Student: How does a binder grip a surface where greasy methionine, leucine and valine side chains lie among charged glutamates and arginines? That is the problem posed by this site of helices and loops on a bacterial transporter, or possibly one domain of it.

The target is: MSEKQSADPMHGMTLEKILQALVEHFGWPELGRRIAIRCFNHEPSIKSSLVFLRRTPWARSQVEALFVEMKTRPQRPAAKDERPRLFVPKPR

The starting nanobody is: QVQLQESGGGLVQPGGSLRLSCAASGFLDDYAGYYWVRQAPEKGLEWVSVIYLEGNLTYYADSVKGRFTVSRDNAKNTLYLQMNSLKPEDAAQYYCAKYEWINDILRIAVRGQGTQVTVSS

Tutor: It has to balance nonpolar packing against the needs of charged groups. All structures and outcomes here are computed, not measured. Numbering is sequential along each chain, with no antibody scheme, and each variant is compared with the baseline, the best design so far.

Student: What does Tyr31Gly + Trp101Arg do? In CDR1, Tyr31 touches target Pro57, and its backbone hydrogen-bonds to Ser61. In CDR3, Trp101 lies against target Leu15, Ile18 and Arg60 and hydrogen-bonds to Glu64.

Tutor: Predicted binding is weaker, and no reliable pose emerges. Losing two aromatic side chains and placing a positive charge near target Arg60 could both contribute.

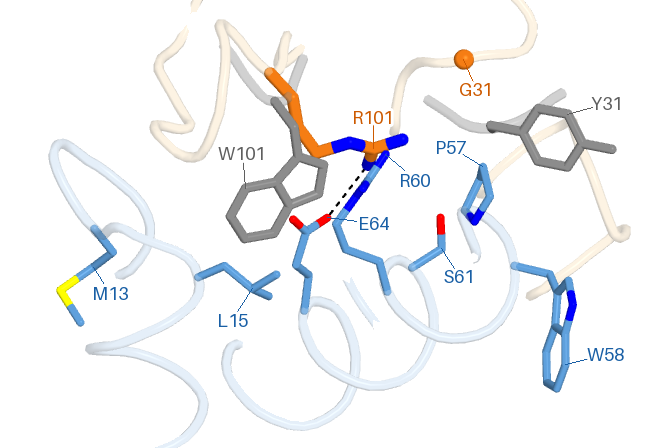
Tyr31Gly + Trp101Arg near target Leu15, Pro57 and Arg60, with old side chains gray, new ones orange and target residues blue. Each close-up shows one of several predicted models, with close polar atoms joined by dashes; the text counts only contacts that most of the models share.

Student: And Ile105Val, where CDR3 rests on target Gly12?

Tutor: It is predicted to be harmless, and the baseline stays. Valine only grazes target Met13 and Thr14, suggesting that the Gly12 contact contributes little.

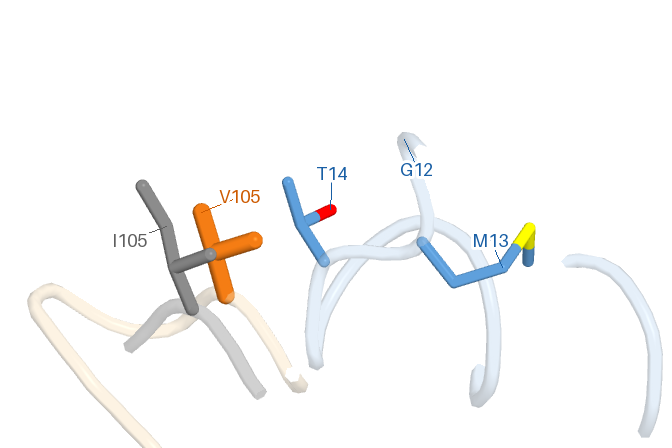
Ile105Val beside target Gly12, Met13 and Thr14.

Student: What about Tyr59Glu + Asp104Thr? Tyr59 in CDR2 touches target Ala65. Asp104 in CDR3 makes a salt bridge with target Arg54 and a backbone hydrogen bond with Leu15.

Tutor: Predicted affinity falls, and the binder's placement is uncertain. Threonine cannot keep the salt bridge and glutamate lacks the ring, so either may be responsible.

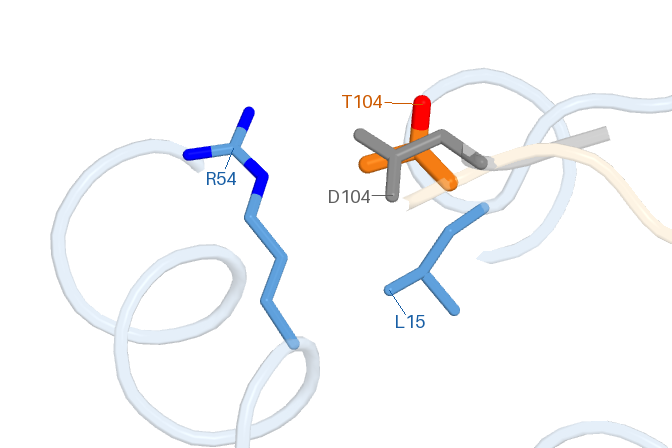
Asp104Thr beside target Leu15 and Arg54.

Student: Take Trp101Ile alone, replacing the ring against target Leu15, Ile18 and Arg60.

Tutor: That is expected to reduce affinity. There is no trustworthy pose to inspect, but being hydrophobic seems insufficient here. A branched side chain may not fill the space as a flat ring does.

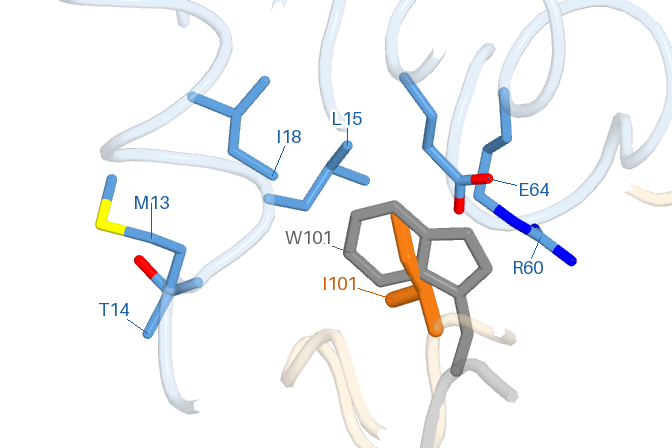
Trp101Ile among target Leu15, Ile18, Arg60 and Glu64.

Student: Leu106 in CDR3 touches target Met10 and Glu64 and pairs with the backbone of Met13. How does Leu106Ala fare?

Tutor: Predicted binding is about the same, so leucine stays. Alanine keeps the Met10 contact and the backbone bond, which may matter more than side-chain size.

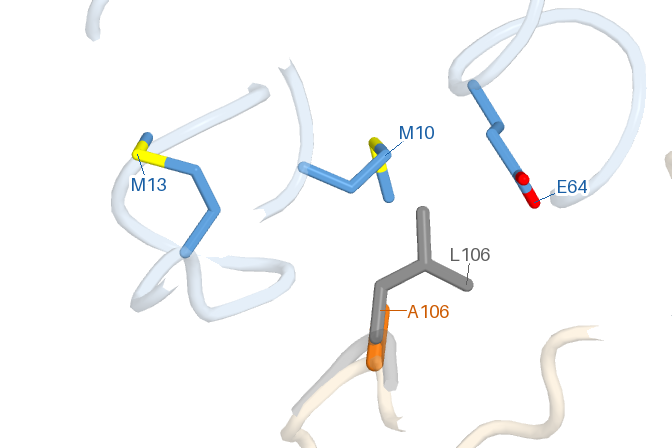
Leu106Ala near target Met10, Met13 and Glu64.

Student: And Tyr35Asp + Trp101Ser? Tyr35 in CDR1 contacts target Met10, Glu64 and Val68 and, like binder Trp101, hydrogen-bonds to Glu64.

Tutor: The pair is predicted to be harmful, leaving the complex poorly defined. Likely causes are the lost aromatic surface and a new negative charge beside Glu64, though their effects cannot be separated.

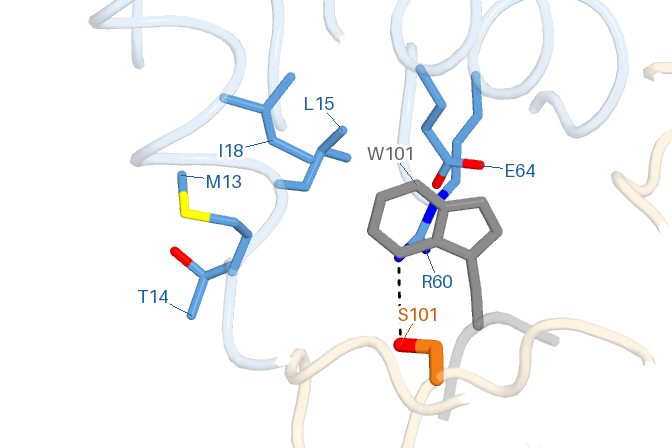
Trp101Ser among target Leu15, Ile18, Arg60 and Glu64.

Student: Asp104Asn + Ile105Leu changes the residues facing target Arg54 and Gly12. What happens?

Tutor: Predicted affinity falls, with no dependable pose. Asparagine has roughly aspartate's shape without its charge, so the lost salt bridge is a suspect, but leucine may share the blame.

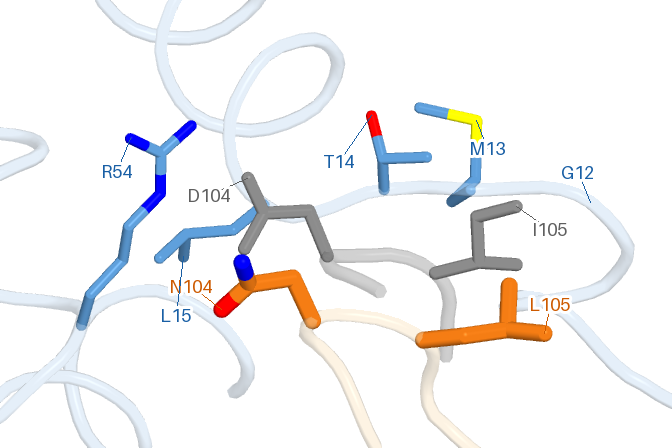
Asp104Asn + Ile105Leu near target Gly12, Leu15 and Arg54.

Student: How about Trp101Gln + Leu106Ile, where the old residues cover target Leu15 and Met10 respectively?

Tutor: This variant is predicted to diminish binding, and its contacts are unclear. Polar glutamine probably suits the greasy patch poorly, while isoleucine's branch near the backbone might disturb the pairing with target Met13.

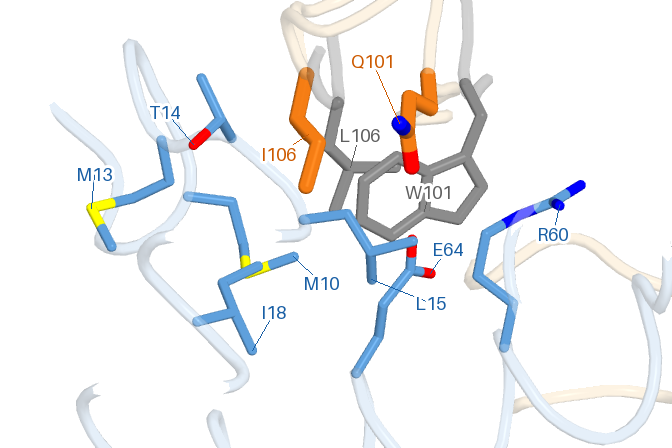
Trp101Gln + Leu106Ile near target Met10, Met13, Leu15 and Glu64.

Student: And Tyr52Asp + Asp104Ile? Tyr52 in CDR2 lies on target Ser61, Glu64 and Ala65 and hydrogen-bonds to Glu64, while Asp104 pairs with target Arg54.

Tutor: Predicted binding is weaker, with no settled arrangement. One edit brings an acid toward Glu64 and the other removes Arg54's partner, so both are plausible causes.

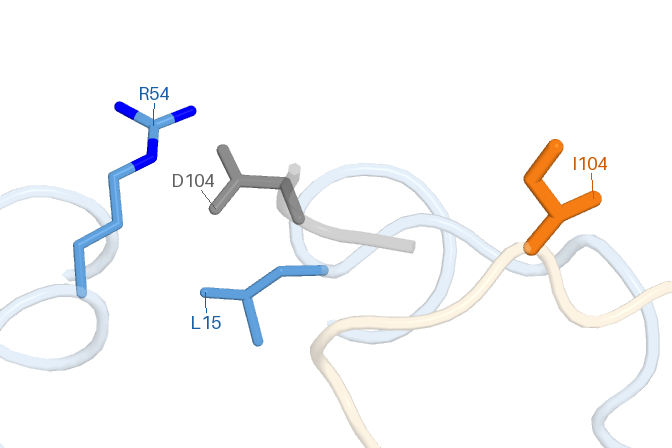
Asp104Ile laid onto the baseline's pose, beside target Leu15 and Arg54.

Student: What does Trp101Phe do? The tryptophan covers target Leu15, Ile18 and Arg60 and bonds to Glu64.

Tutor: Predicted affinity rises, making this the new baseline. Phenylalanine keeps all three packing contacts without the hydrogen bond, and binder Tyr52 gains contact with target Val68. Given the isoleucine result, this spot appears to favor an aromatic ring, and the smaller one may fit better.

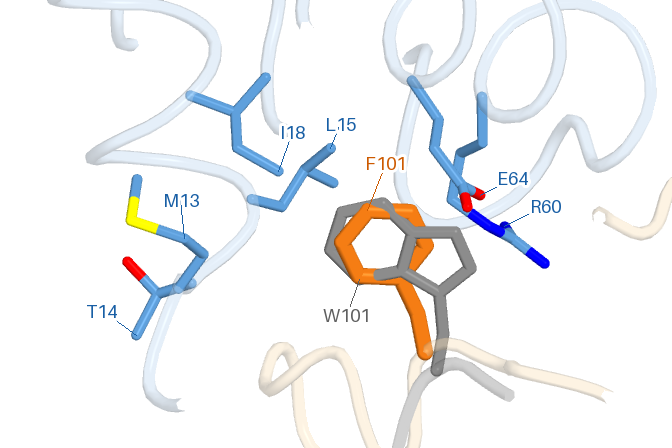
Trp101Phe among target Leu15, Ile18, Arg60 and Glu64.

Student: In this baseline, Tyr35 touches target Met10 and hydrogen-bonds to Glu64. What about Tyr35Phe?

Tutor: It is predicted to be harmful. The ring contacts target Met10 and Val68 but cannot bond to Glu64, and binder Tyr52 loses its own bond to that glutamate. The carboxylate is probably left short of partners.

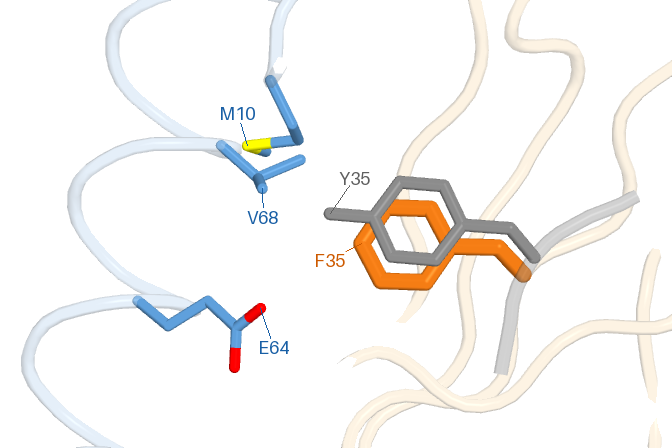
Tyr35Phe near target Met10, Glu64 and Val68.

Student: Tyr59 now rests on target Val68 and Glu69. How does Tyr59Ala compare?

Tutor: Predicted binding is weaker. Alanine merely brushes target Val68 and Thr72, and binder Tyr52 loses its Val68 contact. The large ring seems useful for covering this stretch of helix.

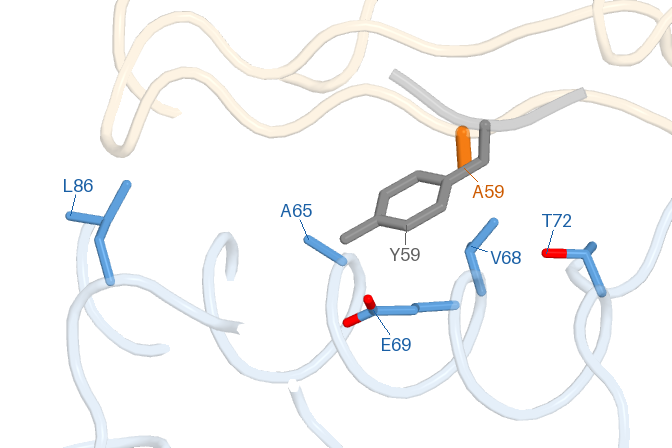
Tyr59Ala near target Val68, Glu69 and Thr72.

Student: Gly33 in CDR1 scarcely reaches target Glu64. What does Gly33Leu do?

Tutor: Predicted affinity is essentially unchanged, and glycine stays. Leucine meets target Ser61, Glu64 and Ala65, but in the binder Tyr52 loses its Glu64 bond, and Tyr31 and Tyr35 lose some packing. Gains and losses may cancel.

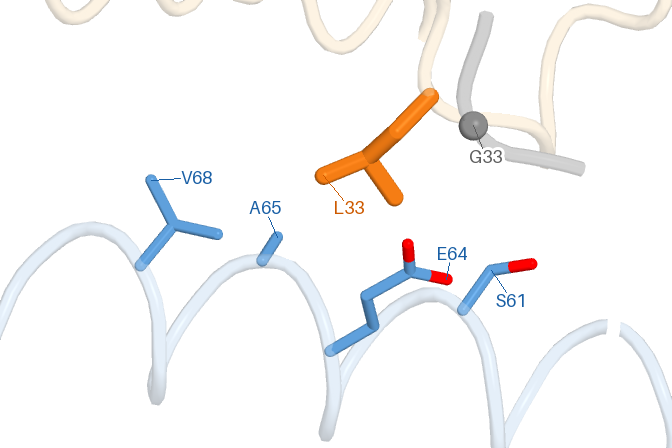
Gly33Leu beside target Ser61, Glu64 and Ala65.

Student: And Leu57Glu, at a CDR2 residue that only skims target Ala65?

Tutor: Predicted affinity falls sharply, and no credible pose remains. So light a contact hardly explains that. Repulsion from target Glu64 and Glu69 on the facing helix is one possibility.

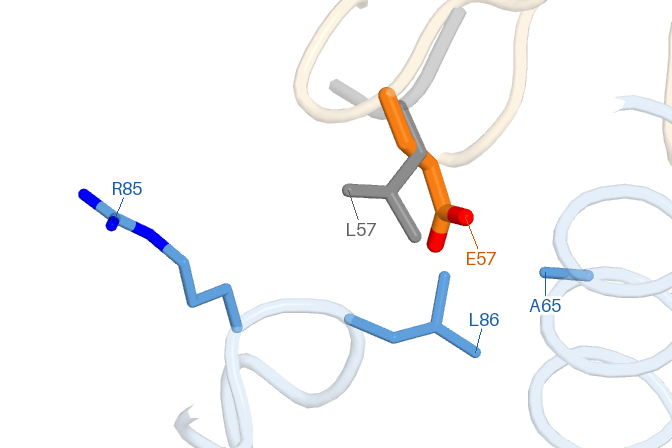
Leu57Glu laid onto the baseline's pose, near target Ala65, Arg85 and Leu86.

Student: What about Gly33Lys, at that glycine just within reach of target Glu64?

Tutor: It is expected to reduce affinity greatly, and the geometry is unresolved. Since leucine is tolerated, bulk alone is an unlikely cause. Burying lysine's charge may cost more than pairing with Glu64 could repay.

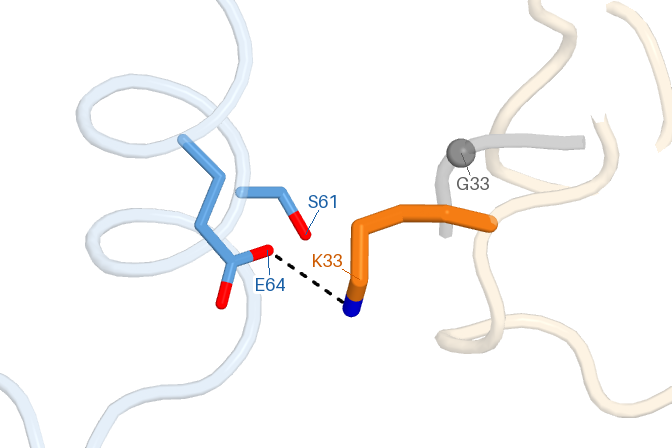
Gly33Lys beside target Ser61 and Glu64.

Student: Consider Gly55Ile + Leu57Lys in CDR2. Gly55 has no consistent target contact, and Leu57 grazes target Ala65.

Tutor: Together they are predicted to boost binding, and both join the baseline. Ile55 meets target Gln62, while Lys57 has no lasting partner. Binder Tyr59 gains a hydrogen bond to target Glu69, and framework Lys65 gains one to the backbone of target Thr72. Added packing or positive charge near the helix's glutamates could help, but neither edit is isolated.

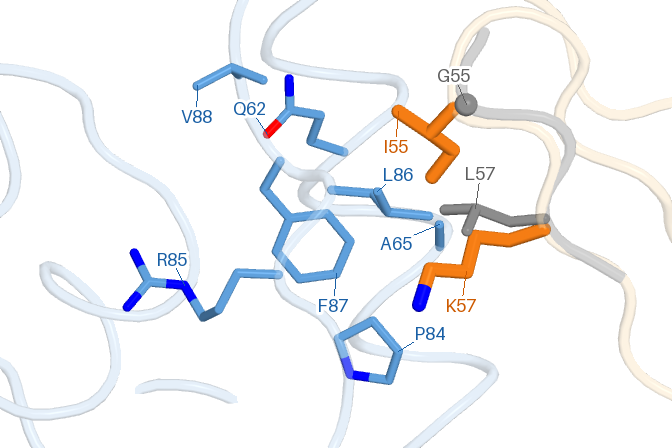
Gly55Ile + Leu57Lys near target Gln62, Ala65, Arg85 and Leu86.

Student: What does Val50Leu + Tyr99Trp do? Val50 in CDR2 just reaches target Val68, while Tyr99 in CDR3 lies against target Asp8 and hydrogen-bonds to it.

Tutor: Predicted binding is far weaker, with no convincing pose. Tryptophan lacks the hydroxyl that bonds to Asp8, and both larger side chains could crowd the interface, so either edit may be at fault.

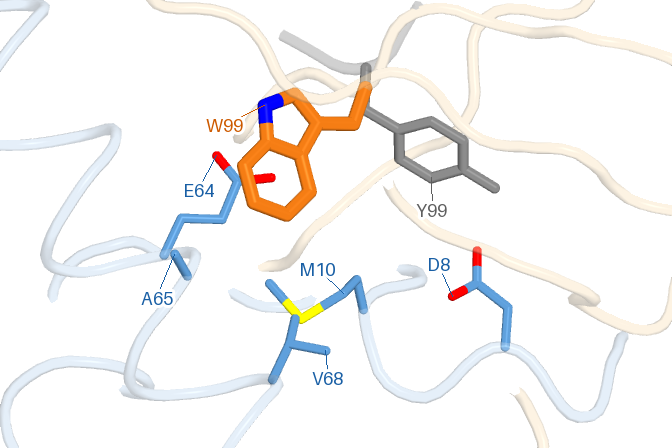
Tyr99Trp laid onto the baseline's pose, near target Asp8, Met10 and Glu64.

Student: Tyr52 lies against target Glu64, Ala65 and Val68 and hydrogen-bonds to Glu64. How does Tyr52Phe fare?

Tutor: Predicted binding is stronger, and the edit is kept. The ring holds the same packing contacts, and binder Leu106 gains a backbone bond with target Gly12. With binder Tyr35 still bonding to Glu64, a second hydroxyl may not repay the cost of shedding its water.

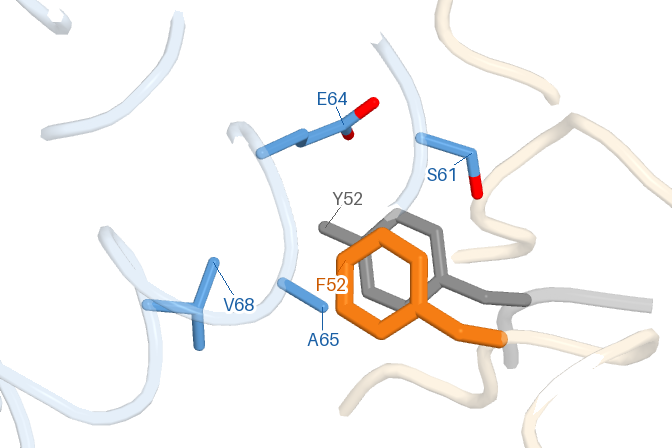
Tyr52Phe beside target Glu64, Ala65 and Val68.

Student: Which design is best overall?

Tutor: The one carrying Tyr52Phe + Gly55Ile + Leu57Lys + Trp101Phe. Its predicted binding is far stronger than the starting nanobody's, and its interface is confidently modelled.

Its sequence is: QVQLQESGGGLVQPGGSLRLSCAASGFLDDYAGYYWVRQAPEKGLEWVSVIFLEINKTYYADSVKGRFTVSRDNAKNTLYLQMNSLKPEDAAQYYCAKYEFINDILRIAVRGQGTQVTVSS

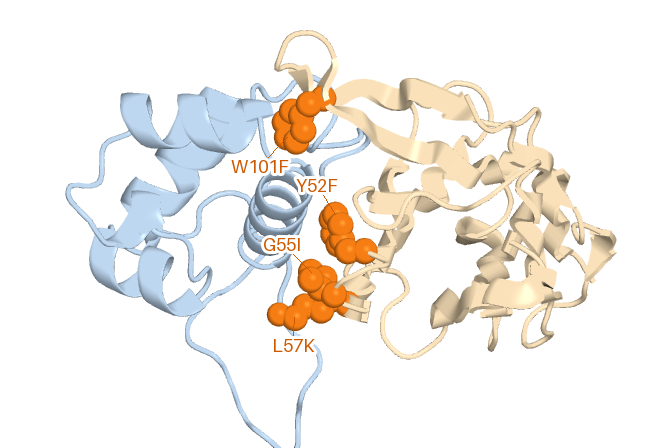
The whole final complex, with the target pale blue, the binder pale orange and the side chains that differ from the start as orange spheres.

Student: So what does this target want from a binder?

Tutor: The predictions favor aromatic rings with selected polar partners. They prefer Phe101 against target Leu15, Ile18 and Arg60, and Phe52 and Tyr59 along the helix bearing target Val68, with binder Tyr35 keeping its hydroxyl for target Glu64. Retaining Asp104 for target Arg54 and Tyr99 for target Asp8 looks prudent, though that evidence comes from paired edits, as does the support for binder Ile55 with Lys57. Binder positions 105 and 106 each tolerate a smaller nonpolar side chain. The predictions argue against a nonaromatic residue at 101, removing the ring at 59, lysine at 33, and acids facing the target's glutamates, most clearly at 57.